Designing a minibinder against a CheX-like domain protein

A tyrosine in a surface loop, close to a phenylalanine and a pair of acidic residues, was the landmark of this site. The target was a chemotaxis phosphatase CheX-like domain-containing protein from unclassified Deltaproteobacteria, and the binder was a 64-residue minibinder with three helices. All structures and binding outcomes here were computed, with no affinity measurements behind them.

Target sequence: MKTKIEKALEEATISTFEDICFMYPVPELKDIQKNLKLEAAAEVKYRGEFTGKLLIETRGGLFSAIAANILSNDSPGSRQKKDALGEIANIICGNIVPYLGLGGRGYKIESPKSLNKDELLKQKSQAKPLAKVTLNFNQGRVDVKFFVDDNSAAKEKKG

Starting binder: SREEDIELLEELGSLLEEVLGPDSVERYARWFEQFARSGNPEVARERIREAIRALLERKEARRR

Folding the sequences together gives this model.
């Protein structure tokens, strides 16, 4: 069973990839793609009544594919790829924050930050996400995780 | 060729409508703009072919 916010994260992630990246999720990866290595990640922090972050992780060829599709360019540069992933993360985060209350009023979403593999591994050992989504594409895989800081999350159940 | 590109885009447009629903006109228009602005047409064609493959896979999964 998926929570309301987890369903919202799934819908926002699907819509962003379909409408912005022109990429359409497929039901499952083939066996050879199940062991795709982490390629790149980005983080977007938000603050307001609650604070937290959204983490997006790309595997296989998806990091390159996102930028290539947005720019119609098969050889996007490193900065272009990082900017495209950050933009995707920012859009998804903006669509999720309203589910934390007040329709998202009073929240500020900070500029995206690219994460290297060491930074990402450090974050994966810390907190459990409030919601997570995995989408499969023929080009690769994306994992999106949404976090609310513990102090804020302790009061979440009322409203 | 131009005729082949038109056929490719028409196939994509039909699948967008069938799989994603009636708001496909805006999706098709965005695809057309991306194709028209592409600095490398073969890359753009491959992206359309991949979108067609993915939409067909979703269509087939619904029919099972």
């Amino acid at each position: 069973m998926k929570t309301k916010i987890e369903k919202a994260l799934e819908e926002a992630t699907i819509s962003t990839f379909e409408d912005i990246c022109f990429m359409y999720p497929v039901p499952e990866l083939k066996d050879i793609q199940k062991n795709l290595k982490l390629e790149a990640a980005a983080e977007v922090k938000y603050r307001g009544e609650f604070t937290g972050k959204l983490l997006i992780e790309t595997r296989g060829g998806l990091f390159s594919a996102i930028a290539a599709n947005i720019l119609s360019n098969d050889s996007p540069g490193s900065r272009q790829k990082k900017d495209a992933l950050g933009e995707i993360a920012n859009i998804i985060c903006g669509n999720i924050v309203p589910y934390l209350g007040l329709g998202g009023r009073g929240y500020k979403i900070e500029s995206p930050k690219s994460l290297n593999k060491d930074e990402l591994l450090k974050q994966k050992s810390q907190a459990k996400p409030l919601a997570k989504v995995t989408l499969n594409f023929n080009q690769g895989r994306v994992d999106v995780k949404f976090f609310v800081d513990d102090n804020s999350a302790a009061k979440e159940k009322k409203g | 060729s131009r005729e082949e590109d038109i056929e490719l885009l028409e196939e994509l447009g039909s699948l967008l409508e069938e799989v994603l629903g009636p708001d496909s006109v805006e999706r098709y228009a965005r695809w057309f703009e991306q194709f028209a602005r592409s600095g490398n047409p073969e890359v753009a064609r491959e992206r359309i072919r991949e979108a067609i493959r993915a939409l067909l896979e979703r269509k087939e999964a619904r029919r099972r």

That tyrosine, the target's Y24, began surrounded by the binder's L16, L20, W31, A51, A54 and L55. The binder's second helix also met the target's D19, F22 and S72, while its third ran from the target's N69 and D74 past N138 to E18 and P27. Each variant was compared with the parent sequence, meaning the best design up to that point.

Consider E57R, in the binder's third helix. Predicted affinity was about the same, and the parent sequence stayed. The glutamate had rested against the target's V26 and hydrogen-bonded to N138. Arginine did both and added some packing on N138, which suggested that the sign of the charge mattered little here.

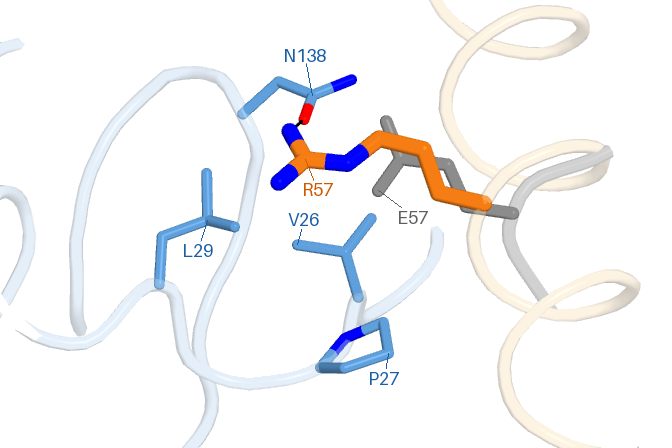
E57R near the target's V26, P27, L29 and N138, with the old side chain in gray, the new one in orange and target residues in blue. Throughout, dashed lines are the polar contacts of just the one model drawn; the text goes by what most predictions agree on, which may be fewer bonds.

Here was the call for S38Q, G39A and E50P together: predicted binding was far down, and the variant was dropped. The binder's loop residues S38 and G39 had made no lasting contact, whereas E50 had hydrogen-bonded to the target's N138 and leaned on N138 and Q139. The variant could not be placed reliably. Proline lacks the backbone NH that a helix needs, making it a plausible culprit, though the loop mutations could also have contributed.

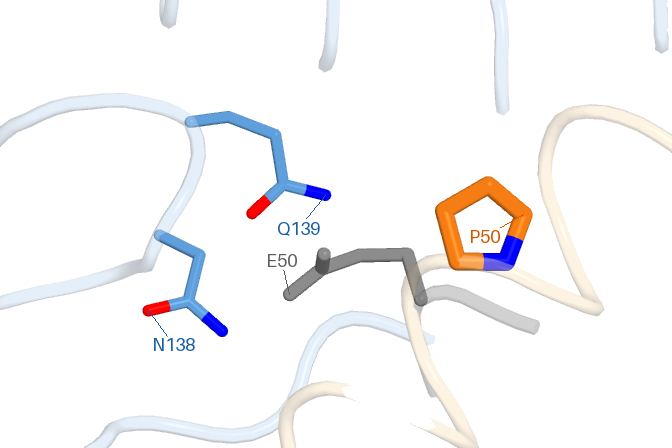
E50P by the target's N138 and Q139, with the variant overlaid on the parent's pose.

Under Q34R, in the second helix, modelled binding was worse, so the parent sequence stood. The glutamine had lain against the target's F22 and hydrogen-bonded to S72. With arginine the binding arrangement became uncertain; perhaps a longer, charged side chain fitted poorly where a neutral amide had served.

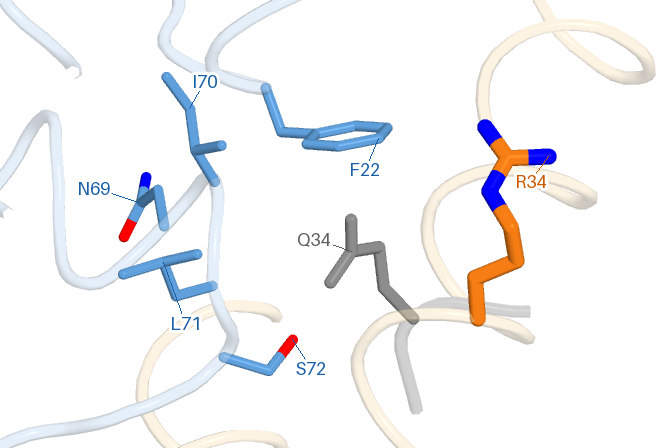
Q34R near the target's F22, N69, I70, L71 and S72, with the variant overlaid on the parent's pose.

Put simply, E57Q was predicted to make the binder stick more tightly, and it entered the parent sequence. Glutamine kept the glutamate's packing on the target's V26 and its hydrogen bond to N138, while the binder's R27 lost its salt bridge to the target's D19. These contacts did not explain the gain. Since arginine had brought no benefit, a neutral side chain may simply suit a spot between a valine and an uncharged amide.

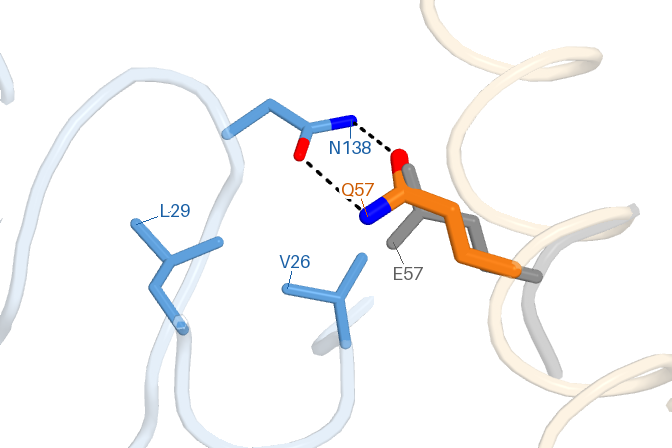
E57Q beside the target's V26, L29 and N138.

Take R47Q, E50K, A54V and Q57N, all in the third helix. Predicted affinity was sharply lowered, and none was kept. In the parent, R47 had packed against and hydrogen-bonded to the target's N69 and S72, E50 and Q57 had bonded to N138, and A54 had touched Y24. No dependable complex emerged, and with so much of the helix face altered, no single mutation could be blamed.

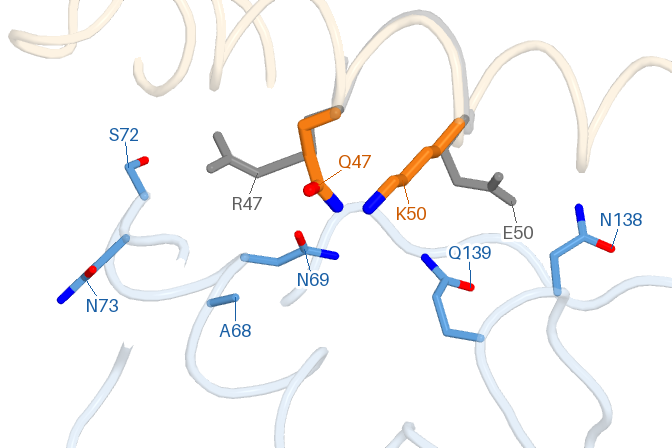
R47Q and E50K near the target's A68, N69, S72, N73, N138 and Q139, with the variant overlaid on the parent's pose.

For R47M alone, the call was that predicted binding was far down, leaving the parent sequence unchanged. The binder no longer had a well-defined position on the target. Methionine is long and flexible like arginine, but it has neither the charge nor the donor groups that had reached the target's N69 and S72. Packing alone was apparently not enough at this polar patch.

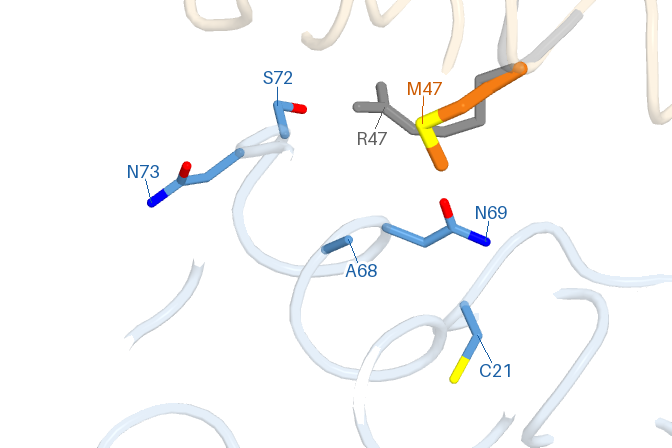
R47M near the target's C21, A68, N69, S72 and N73, with the variant overlaid on the parent's pose.

Under R27K, A44M and E46R, computed binding was better, and all three joined the parent sequence. None of the old side chains had held a steady contact. In the second helix, K27 now lay against the target's E18 and formed salt bridges with E18 and D19. In the third, R46 paired with the target's D74 and M44 grazed S72. The binder's N40 gained a hydrogen bond to the backbone of the target's S72, and its V43 moved from D74 to S72. Meanwhile the binder's L20 left Y24, and its Q34 lost a bond to the N69 backbone. Better charge pairing was the likely benefit, although the mutations were not separated.

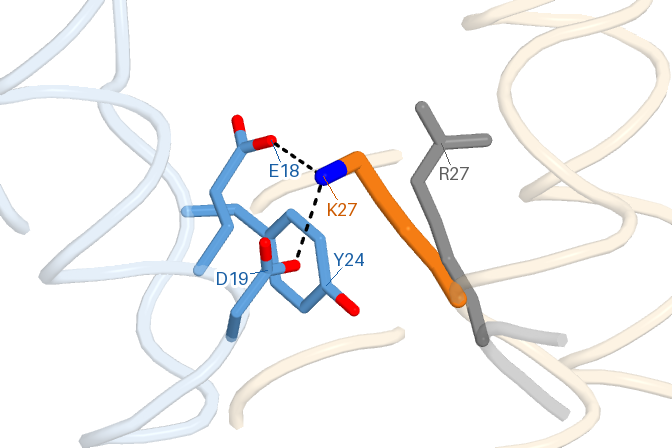
R27K beside the target's E18, D19 and Y24.

In short, W31H in the second helix was expected to make the binder hold more tightly, and it was carried forward. Tryptophan had packed against the target's F22 and Y24 and hydrogen-bonded to Y24. Histidine gave up the packing on Y24 but kept the rest. The binder's V43, M44 and A54 also gained packing on the target's D74, S72 and Y24, respectively. The smaller ring may have let the third helix settle closer while still supplying a hydrogen-bonding nitrogen.

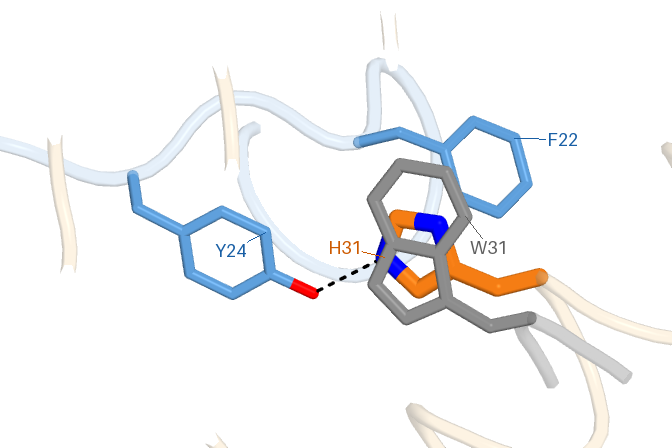
W31H beside the target's F22 and Y24.

Consider R47M with A54L and R58K. Predicted affinity fell steeply, and the parent sequence was retained. Along the third helix, R47 had rested on the target's N69 and A54 on Y24, while R58 had paired with E18 and packed against P25. The variant's placement was unreliable. R47M had been very costly by itself before, so this said little about the other two mutations.

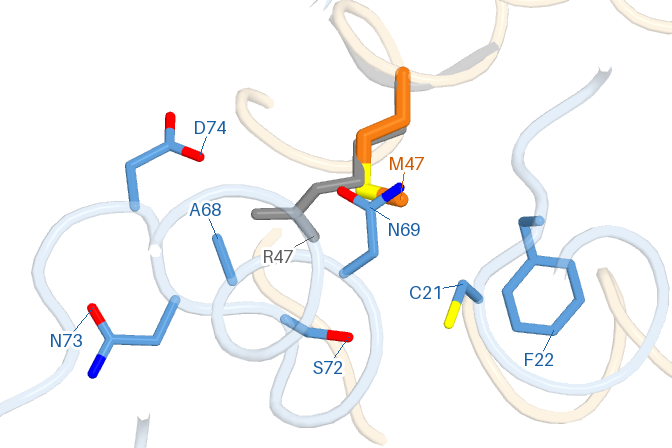
R47M near the target's C21, F22, A68, N69, S72, N73 and D74, with the variant overlaid on the parent's pose.

The call for E26R, P41K, V43T and E50D was that predicted binding was up, and this became the parent sequence. In the second helix, a glutamate with no steady contact became an arginine paired with the target's D19. In the third, position 41 remained out of contact, and T43 kept valine's packing on the target's S72 and D74 while bringing a hydroxyl to polar surroundings. The shorter D50 let go of the target's N138 and only brushed Q139, and the binder's R46 gained a hydrogen bond to N69. The new salt bridge was an appealing explanation, but credit belonged to the set.

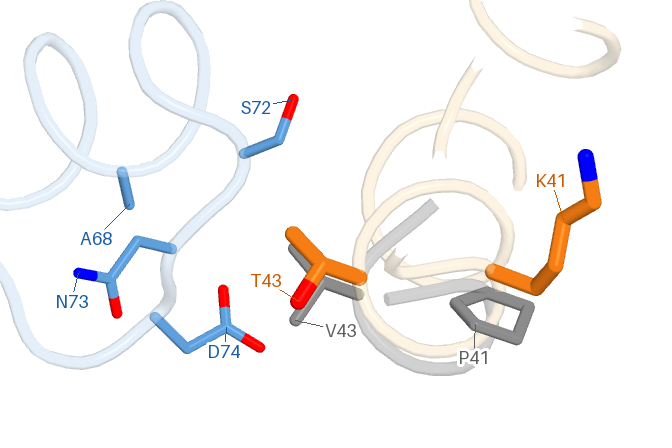
V43T and P41K, shown with the target's A68, S72, N73 and D74.

Under R47M on this parent sequence, modelled binding was much worse, and the mutation was discarded. Here the arginine had packed against the target's F22 and N69 and hydrogen-bonded to the N69 backbone. Methionine again left no trustworthy complex, so the salt bridges gained elsewhere evidently could not compensate.

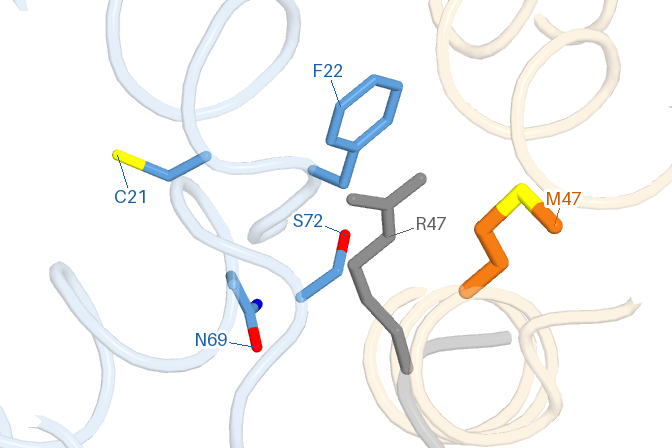
R47M near the target's C21, F22, N69 and S72, with the variant overlaid on the parent's pose.

Put simply, L16A, R26H, R47Q and D50Y were predicted to loosen the binder's grip greatly, and were not kept. A16 in the first helix no longer reached the target's Y24, and H26 lost the salt bridge to D19. Q47 still touched the target's N69 but lost the backbone bond and the contact with F22. The binder's K27 stopped packing on E18, and its R46 lost the bond to N69. Y50 packed against the target's N138 and Q139 where aspartate had barely reached, but this seemingly could not offset the losses.

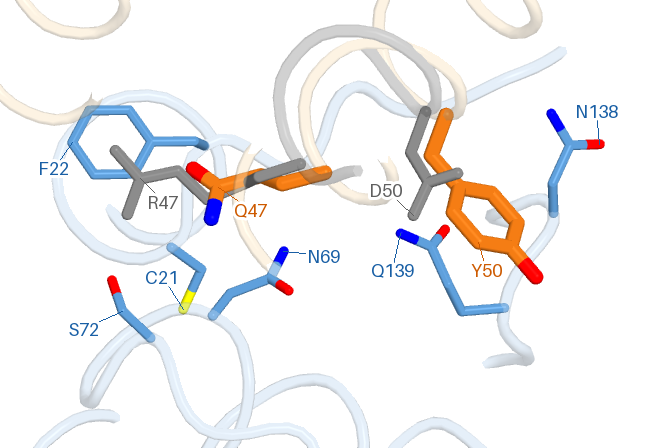
R47Q and D50Y with the target's C21, F22, N69, S72, N138 and Q139.

Take G39K, in the loop between the binder's second and third helices. Predicted affinity was neither clearly raised nor lowered, so the parent sequence stayed. Neither glycine nor lysine made a lasting contact, suggesting that positive charge did little without a partner in reach.

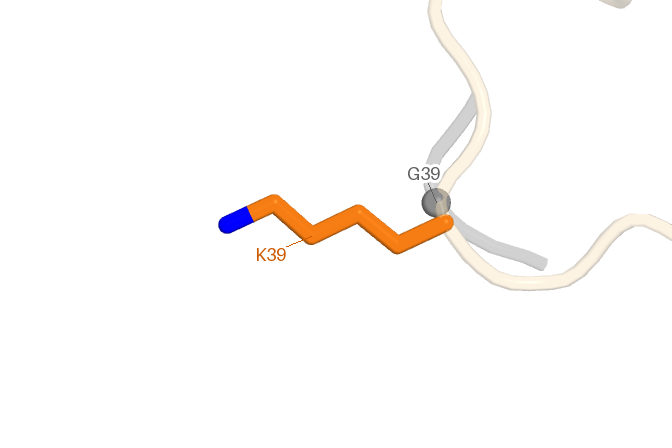
G39K, with no target residue close enough to be drawn.

Here was the call for R30L, R47M and A61V: predicted binding was far down, and the parent sequence remained. The binder's R30 and R47 had both packed against the target's F22 while bonding to the backbone of D19 and N69, respectively, and A61 had touched P27. No convincing arrangement was found. Neither leucine nor methionine could supply those side-chain hydrogen bonds, though R47M alone could have accounted for the result.

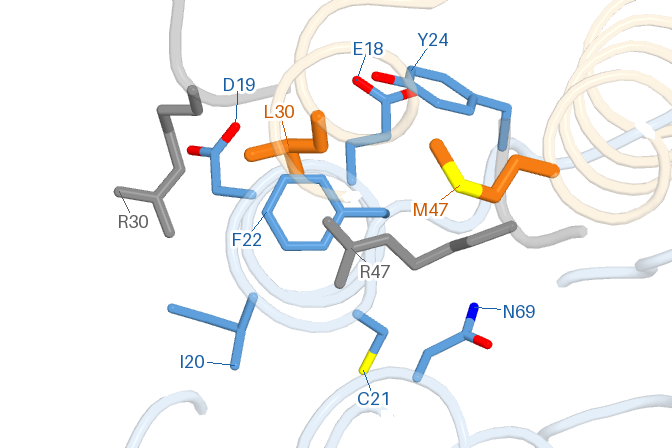
R47M and R30L near the target's E18, D19, I20, C21, F22, Y24 and N69, with the variant overlaid on the parent's pose.

Under R26K, R30Y, Q34M and R47Y, computed binding was far worse, and the variant was set aside. All three new second-helix residues lost hold of the target, removing a salt bridge and a backbone hydrogen bond at D19, along with packing on F22. Y47 did fit against the target's F22, A68 and N69, and bonded to the backbone of A68 instead of N69. The loss could therefore have come from the second helix as much as from position 47.

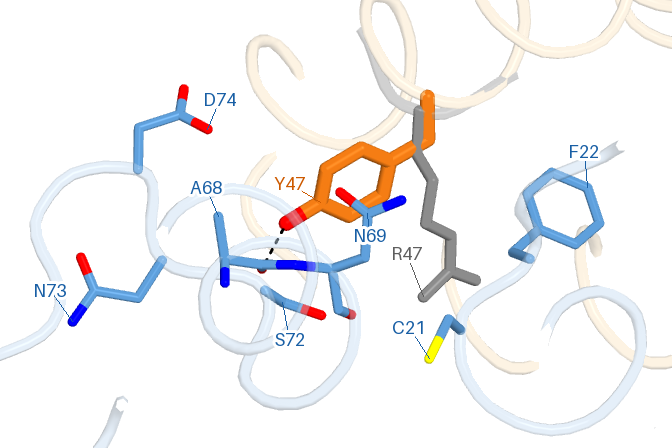
R47Y among the target's C21, F22, A68, N69, S72, N73 and D74.

In plain terms, T43N, R47A, D50E and R53H were expected to make the binder stick far less tightly, and none was adopted. The binder shifted on the target, and none of the new third-helix residues made steady contact. Gone were T43's packing on the target's S72 and D74, R47's hold on F22 and N69, and the light touches of D50 on Q139 and R53 on N138. The binder's L20, R26 and K27 also lost contacts with the target's Y24, D19 and E18, respectively. Removing the arginine at 47 probably contributed, although R47A was never tested alone.

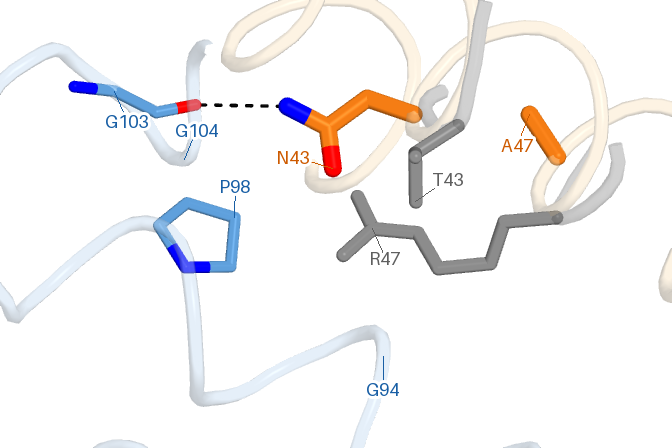
T43N and R47A with the target's G94, P98, G103 and G104, with the old binder overlaid on the new pose.

The best design overall carried E26R, R27K, W31H, P41K, V43T, A44M, E46R, E50D and E57Q. It was predicted to bind far better than the starting binder, with a confidently modelled interface.

Final binder: SREEDIELLEELGSLLEEVLGPDSVRKYARHFEQFARSGNKETMRRRIRDAIRALLQRKEARRR

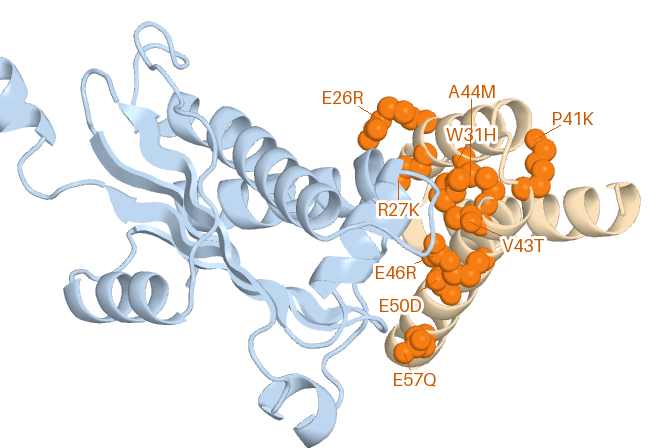
The whole final complex, with the target in pale blue, the binder in pale orange and side chains that differ from the start as orange spheres.

Above all, the predictions favored arginine at binder position 47, lying against the target's F22 and hydrogen-bonding at N69. Every variant that replaced it fared far worse, though only methionine was tested alone. They also favored basic residues facing the target's acids: R26, K27 and R58 at E18 and D19, and R46 at D74. Those at 26, 27 and 46 arrived in groups, so their individual worth remained uncertain.

Around the target's Y24, the preferred design kept nonpolar L16, L20, A51, A54 and L55, with histidine favored over tryptophan at 31 as the hydrogen-bonding partner. The binder's R30 and Q34 covered the target's F22, its N40, T43 and M44 met S72, and neutral glutamine was the best residue tried at 57, beside V26 and N138. The predictions argued against losing R47, against arginine at 34 and, less directly, against proline within the third helix or replacing several second-helix contacts at once. Extra positive charge at 39 or 57, where it found no acidic partner, brought no predicted gain.